# Fitting a nanobody to a cupin domain

How can a binder satisfy a surface that mixes charged side chains, nonpolar patches and exposed backbone? Polar groups that give up water need new partners, while nonpolar groups need a close fit. That is the problem posed by this site on a ChrR-like cupin domain-containing protein from unclassified Candidatus Bathyarchaeota. However plausible they look, all structures and binding effects here are computed, not measured.

Target: MFKFLNFKDIEWKDAPRGYYLSNVKQHTLWEDKKTGATLALVKFPKGVADKIHTHPEANQITIGLSGEIEMPNGIVPMLPNMAATASKGGKHGATNFTKDSIVLFFWDGPPKPKVEE

Starting nanobody: QVQLVESGGGVVQPGRSLRLSCAASGSISRIFLMGWYRQAPGKQRELVASIGIRSGVTNYADSVKGRFTISRDNSKNTMYLQMNSLKPEDTAVYYCYAVASLTSDLYDVGPEDYWGQGTQVTVSS

The predicted pose of the binder on its target:
Amino acid sequence: MFKFLNFKDIEWKDAPRGYYLSNVKQHTLWEDKKTGATLALVKFPKGVADKIHTHPEANQITIGLSGEIEMPNGIVPMLPNMAATASKGGKHGATNFTKDSIVLFFWDGPPKPKVEE
Amino acid sequence: QVQLVESGGGVVQPGRSLRLSCAASGSISRIFLMGWYRQAPGKQRELVASIGIRSGVTNYADSVKGRFTISRDNSKNTMYLQMNSLKPEDTAVYYCYAVASLTSDLYDVGPEDYWGQGTQVTVSS
Repeated sequence: MFKFLNFKDIEWKDAPRGYYLSNVKQHTLWEDKKTGATLALVKFPKGVADKIHTHPEANQITIGLSGEIEMPNGIVPMLPNMAATASKGGKHGATNFTKDSIVLFFWDGPPKPKVEE
Repeated sequence: QVQLVESGGGVVQPGRSLRLSCAASGSISRIFLMGWYRQAPGKQRELVASIGIRSGVTNYADSVKGRFTISRDNSKNTMYLQMNSLKPEDTAVYYCYAVASLTSDLYDVGPEDYWGQGTQVTVSS
């Protein structure tokens, strides 16, 4: 099925709890209920977004759509010509958004984040 | 591989100031984020302030905005938290916090967090 979506018309919902440290909003674009695979837009306010965590049941691919992030090697504007990945069980998080940002997330299974403590 | 040592805690009256310091040592070249958490008795540990190492961008919990200032001296690998206009609800153990990358791979940061031992701040008359 072919659909158009203007991001101005998105109904943003609270992102799942447990590991986010800021007021993160999410919009699910697509979900496969059989596998748990999920495609979502996530809106991050400026600041540290999340605790260090993993997704034990999913690989993660992200594409930055707008905003700015601090990486270990510098400050990176988020443009849709860049992608990041985290393999199943790969630690990620403590992400510092230096501006309000929107990121496209794909998980190839249920995201189900696990905080490492 | 990273060691964090806090100092500057103590007991003060409401309305007074304290300055916390955190010295980082060890394998510090991969640290990209530092900050302060606090934990009051019976409460969960909460983020107070953070600072990006390369960006210098700071962020604060709403409860401390306008009163606390985080800063860093890159030449000394030391982070500070200036706490002004202290209130009884600021009473907590304050922990220095750092995040380092395990690798130099741009797309696989492999972040690890490190914690100091904590320093007690008590605001009471």

Residues are numbered sequentially along each chain, not by an antibody scheme. Each step edits the nanobody and is compared with the incumbent, the best design so far.

## CDR2 and its neighbours

Q: In step 1, what does Asn59 to Glu do in CDR2?

A: It is expected to reduce affinity sharply. Asn59 grazes the target's Gly47 and Val48, whereas the variant has no reliable pose. A negative charge may be costly beside this nonpolar patch.

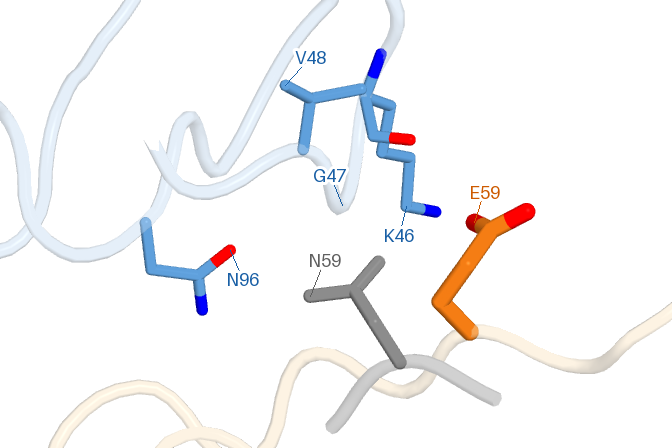
Asn59 to Glu near the target's Gly47 and Val48, with the old side chain gray, the new one orange and target residues blue. In every panel, a dashed line is a polar contact in that particular model; the text goes by what most predictions agree on, which may be fewer bonds.

Q: Step 2 changes Gly52 to Asn, also in CDR2. What follows?

A: The predicted effect is strongly negative. Gly52 lightly touches the target's Glu70 and Asn96, and with Asn the binding mode becomes uncertain. There may be no room for a side chain.

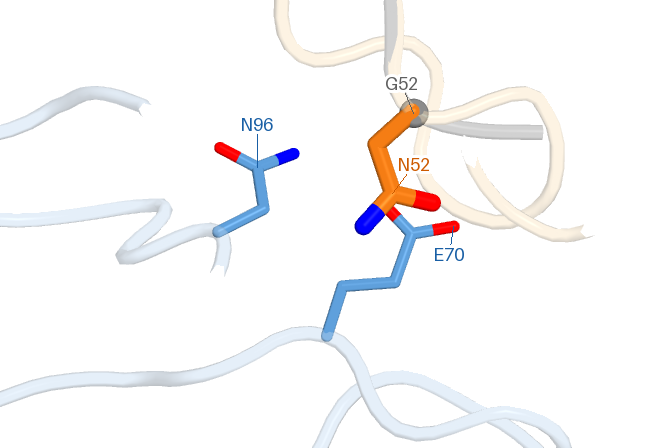
Gly52 to Asn, overlaid on the incumbent's pose, near the target's Glu70 and Asn96.

Q: How do the CDR2 edits Ser50 to Ala and Val57 to Leu fare in step 3?

A: Predicted affinity is essentially unchanged, so the starting design stays. Ala50 brushes the target's Val48 as Ser did, and Leu57 keeps valine's packing against the target's Lys46 and Thr98.

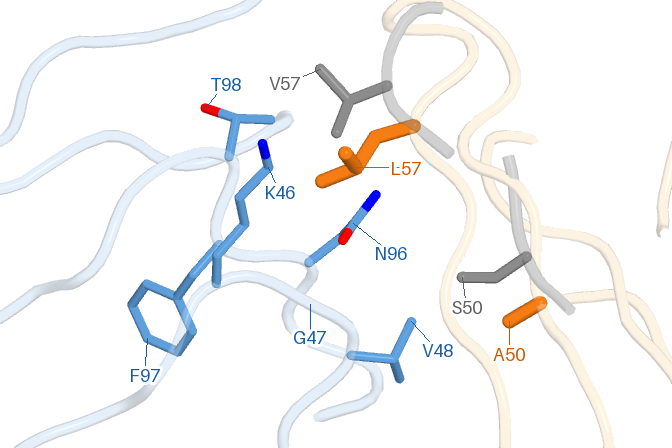
Ser50 to Ala and Val57 to Leu near the target's Lys46, Val48 and Thr98.

Q: What happens when step 4 pairs Gly52 to Asp with Asn59 to His?

A: The pair is predicted to diminish binding greatly. Both original residues make light contact, and the variant cannot be placed with confidence. Asp52 might crowd and repel the target's Glu70, but neither edit is tested alone.

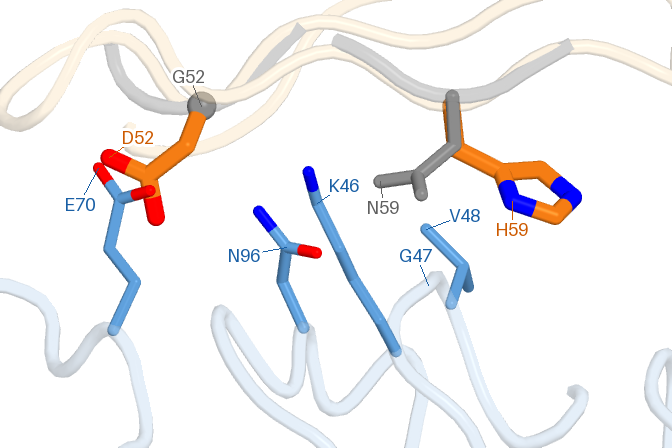
Gly52 to Asp and Asn59 to His, overlaid on the incumbent's pose, near the target's Val48, Glu70 and Asn96.

## Across the three loops

Q: Step 5 combines Phe32 to Leu in CDR1, Gly52 to Asn, and Tyr97 to Ser in CDR3. What is the result?

A: Predicted affinity falls steeply, and no dependable pose emerges. In the incumbent, Phe32 rests on the target's Pro72, while Tyr97 has no lasting contact. Asn52 causes a large predicted loss by itself, so the other edits cannot be judged.

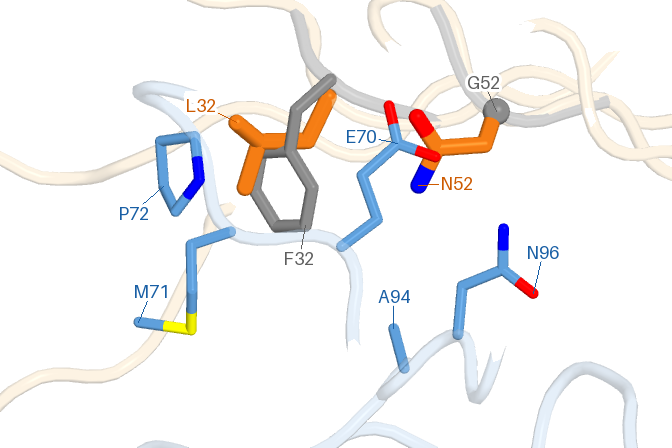
Phe32 to Leu and Gly52 to Asn, overlaid on the incumbent's pose, near the target's Glu70, Pro72 and Asn96.

Q: What about step 6, with Leu33 to Gly in CDR1, Arg54 to Pro in CDR2 and Gly110 to Asp in CDR3?

A: These are expected to hurt badly, leaving the pose unresolved. Leu33 normally packs against the target's Val48, Ala94 and Asn96. Arg54 hydrogen-bonds to the target's Glu70 and Pro72 backbone, and Gly110 skims its Lys91. Glycine offers no side chain for packing and proline lacks a backbone NH, so either could contribute.

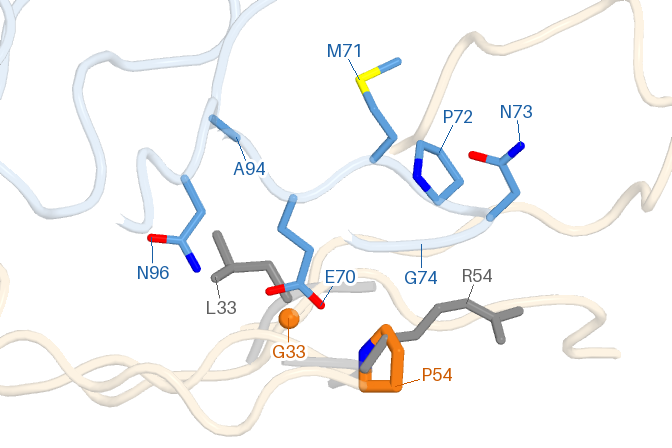
Leu33 to Gly and Arg54 to Pro, overlaid on the incumbent's pose, near the target's Glu70, Pro72, Ala94 and Asn96.

## Along CDR2

Q: Step 7 changes Asn59 to Tyr. How does it compare?

A: It is expected to enhance affinity, and it becomes the incumbent. Where Asn barely reached, Tyr59 packs against the target's Val48 and hydrogen-bonds to its Leu21 backbone. The binder's Arg54 also picks up the target's Gly74. A larger, uncharged side chain seems to suit the patch.

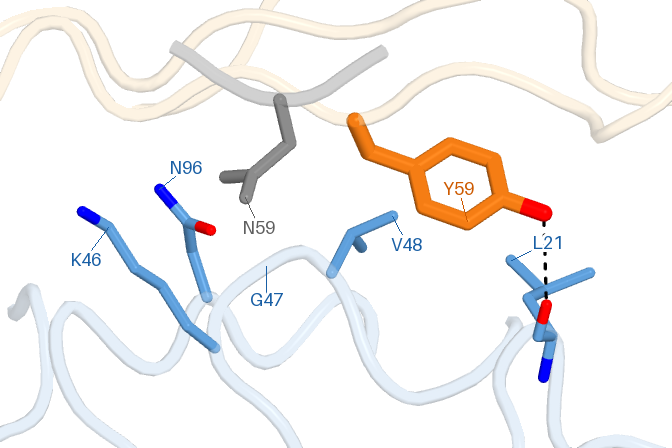
Asn59 to Tyr near the target's Leu21 and Val48.

Q: What does Val57 to Thr do in step 8?

A: The predicted effect is large and negative. Val57 lies against the target's Lys46 and Thr98, but the Thr variant has no trustworthy pose. Thr has nearly valine's shape and Leu was tolerated earlier, which suggests that the hydroxyl intrudes on nonpolar packing.

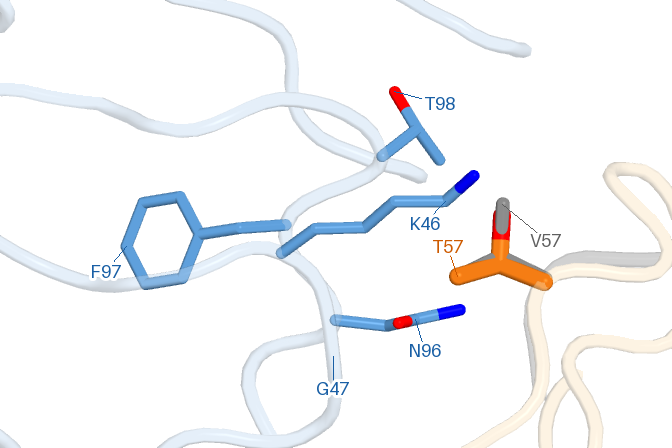
Val57 to Thr near the target's Lys46 and Thr98.

Q: Step 9 makes Arg54 to His, Tyr59 to Leu and, in CDR3, Val109 to Gln. What is the outcome?

A: Predicted affinity rises, and all three are carried forward. His54 keeps arginine's hydrogen bonds and adds packing against the target's Glu70 and Ile75. Leu59 gives up tyrosine's hydrogen bond but covers the target's Leu21, Ser22 and Val48. Position 109 has no stable contact before or after. Elsewhere, the binder's Ser55 gains a contact, while Val99 and Pro111 each lose one. Broader CDR2 packing may explain the gain, though no edit is isolated.

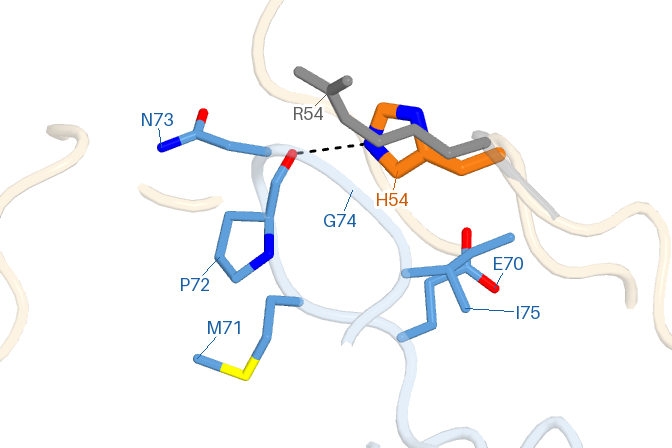
Arg54 to His near the target's Glu70, Asn73, Gly74 and Ile75.

## CDR3

Q: How does step 10, Tyr107 to Gly with Pro111 to Ala, turn out?

A: The pair is predicted to boost binding and gives the new incumbent. Tyr107 had no consistent contact, but Gly107 forms a backbone-to-backbone hydrogen bond with the target's Thr85. Ala111 trades proline's packing on the target's Ile52 and His92 for a similar bond with its Lys91. The binder's Gln109 now hydrogen-bonds to the target's Gln60, Phe32 reaches its Met71, and CDR2 packing shifts a little. Glycine's flexibility and alanine's free NH may together let the loop settle against the target's backbone.

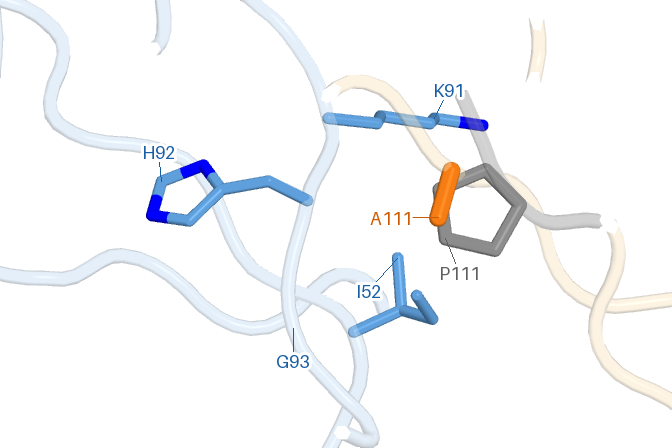
Pro111 to Ala near the target's Ile52, Lys91 and His92.

Q: Step 11 tries Gly107 to Asn, Gly110 to Ser and Glu112 to Gln. What changes?

A: The set is expected to reduce affinity. Asn107 keeps the backbone bond, and position 110 remains marginal. Gln112, however, loses glutamate's salt bridge to the target's Lys91 and only grazes its Ile52. The binder's Gln109 also loses the target's Ala84 and Ala86, and Phe32 loses its Met71. The missing charge pair is a plausible cause, but the edits cannot be separated.

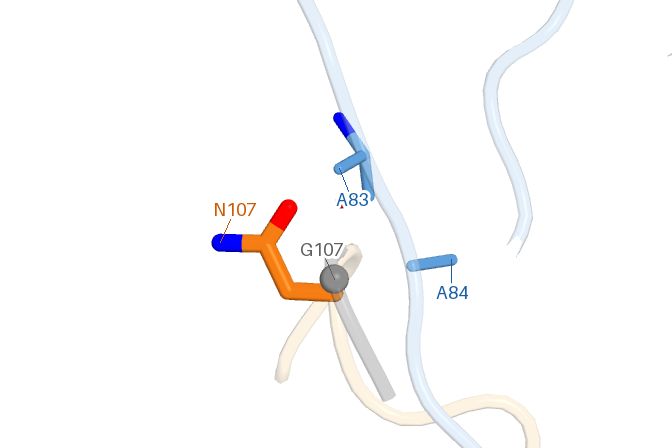
Gly107 to Asn near the target's Ala83 and Ala84.

Q: What comes of Val99 to Trp in step 12?

A: Predicted affinity falls a long way. Val99 nestles against the target's Ile52 and Ala94, whereas the Trp variant finds no convincing pose. The indole ring is probably too bulky.

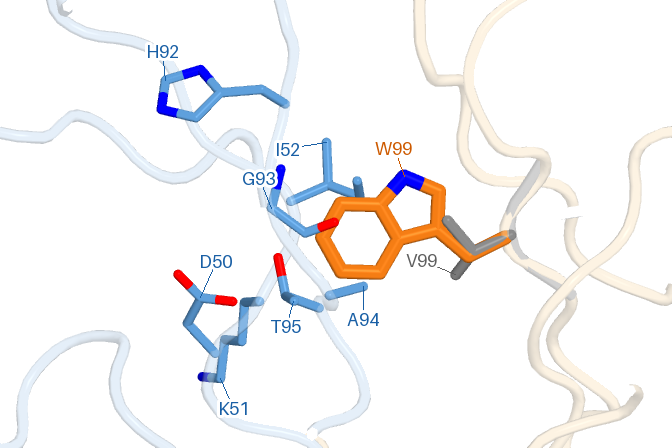
Val99 to Trp, overlaid on the incumbent's pose, near the target's Ile52 and Ala94.

## Contacts of CDR2 and CDR3

Q: Step 13 brings Ile53 to His, Val57 to Tyr and Leu59 to Phe into CDR2. What is their effect?

A: They are predicted to diminish binding severely, with no credible pose. In the incumbent, the Ile53 backbone bonds to the target's Glu70, while Val57 and Leu59 supply packing. Three new rings may overcrowd the loop, although the earlier result with Tyr59 suggests that a ring at 59 can fit.

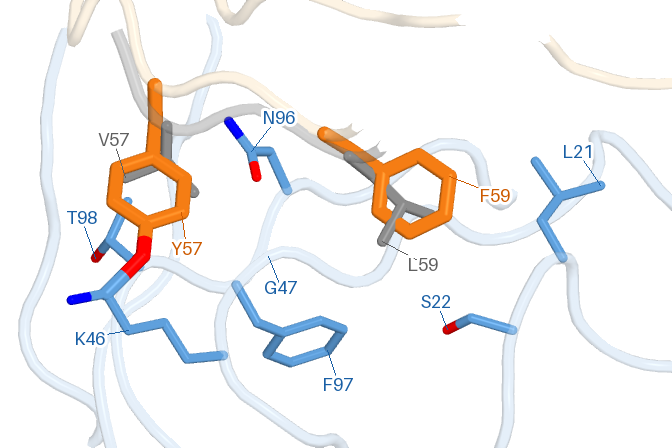
Val57 to Tyr and Leu59 to Phe near the target's Leu21, Lys46 and Thr98.

Q: How does Ser101 to Tyr in CDR3 fare in step 14?

A: It is expected to hurt. Tyr101 keeps serine's contact with the target's Pro72 and adds its Met71, and the binder's Phe32 gains the target's Glu70. Yet the binder's Gln109 loses its hydrogen bond to the target's Ala84 backbone. The ring may buy local packing by displacing the loop.

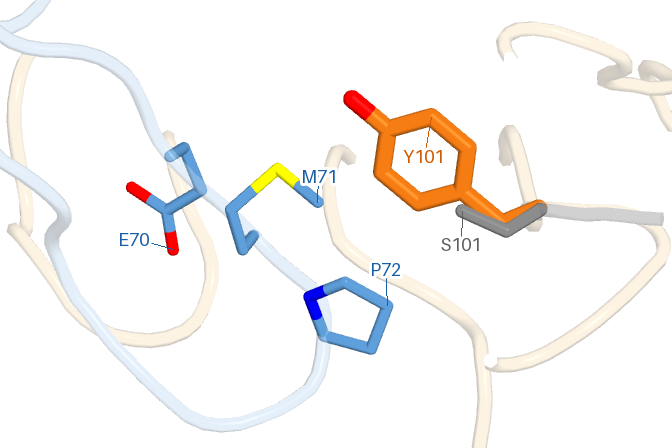
Ser101 to Tyr near the target's Met71 and Pro72.

Q: What does His54 to Asn do in step 15?

A: Predicted affinity holds about level, and His54 stays. Asn54 keeps the hydrogen bonds to the target's Glu70 and Pro72 and adds one to its Met71 backbone, but stops packing against its Pro72 and Asn73. The extra bonding may offset the lost packing.

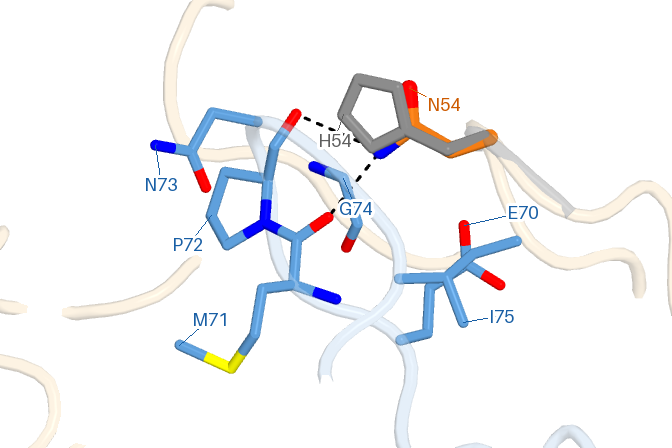
His54 to Asn near the target's Glu70, Met71, Pro72 and Asn73.

Q: In step 16, what follows from Thr58 to Tyr in CDR2?

A: The predicted effect is strongly negative. Thr58 just touches the target's Gly47, Tyr58 makes no persistent contact, and the binder's Gln109 loses its bond to the target's Ala84. These small changes do not explain so large a drop.

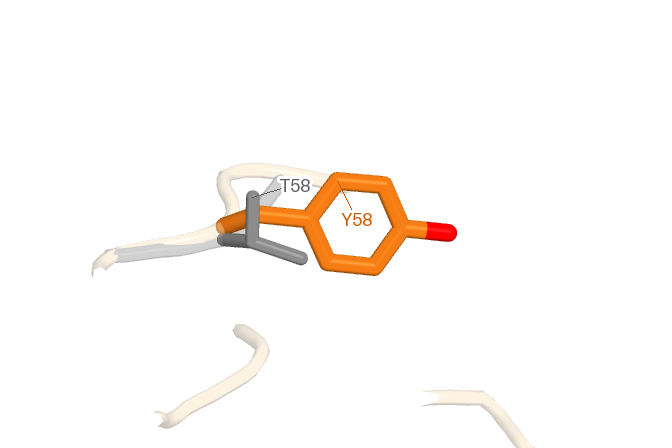
Thr58 to Tyr, with the old binder overlaid on the new pose and no target residue close enough to draw.

## The whole interface

The best design comes from step 10. It differs from the start by His54, Leu59, Gly107, Gln109 and Ala111, and is predicted to bind far better, with a confidently modelled interface.

Final nanobody: QVQLVESGGGVVQPGRSLRLSCAASGSISRIFLMGWYRQAPGKQRELVASIGIHSGVTLYADSVKGRFTISRDNSKNTMYLQMNSLKPEDTAVYYCYAVASLTSDLGDQGAEDYWGQGTQVTVSS

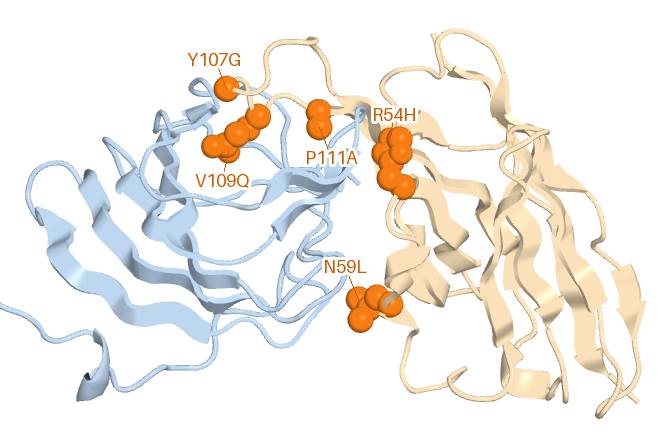
The final complex, with the target pale blue, the binder pale orange and the changed side chains as orange spheres.

Around the target's Glu70 and Pro72, the predictions favor hydrogen bonds from the binder's backbone at 53 to 55 and from Ser55, with His or Asn at 54. Nonpolar packing flanks these bonds. The binder's Phe32 meets the target's Pro72, Leu33 and Leu59 meet its Val48, and Val99 meets its Ile52. Position 57 suits an aliphatic side chain, Val or Leu, against the target's Lys46 and Thr98.

In CDR3, the predictions favor Gly107 and Ala111 together, bonding to the target's backbone at Thr85 and Lys91. The binder's Gln109 hydrogen-bonds to the target's Gln60, Thr62, Ala84 and Thr85, and Glu112 supplies a negative partner for its Lys91.

They argue against replacing the binder's Gly52, and against Thr at 57, Glu at 59 or a large ring at 58, 99 or 101.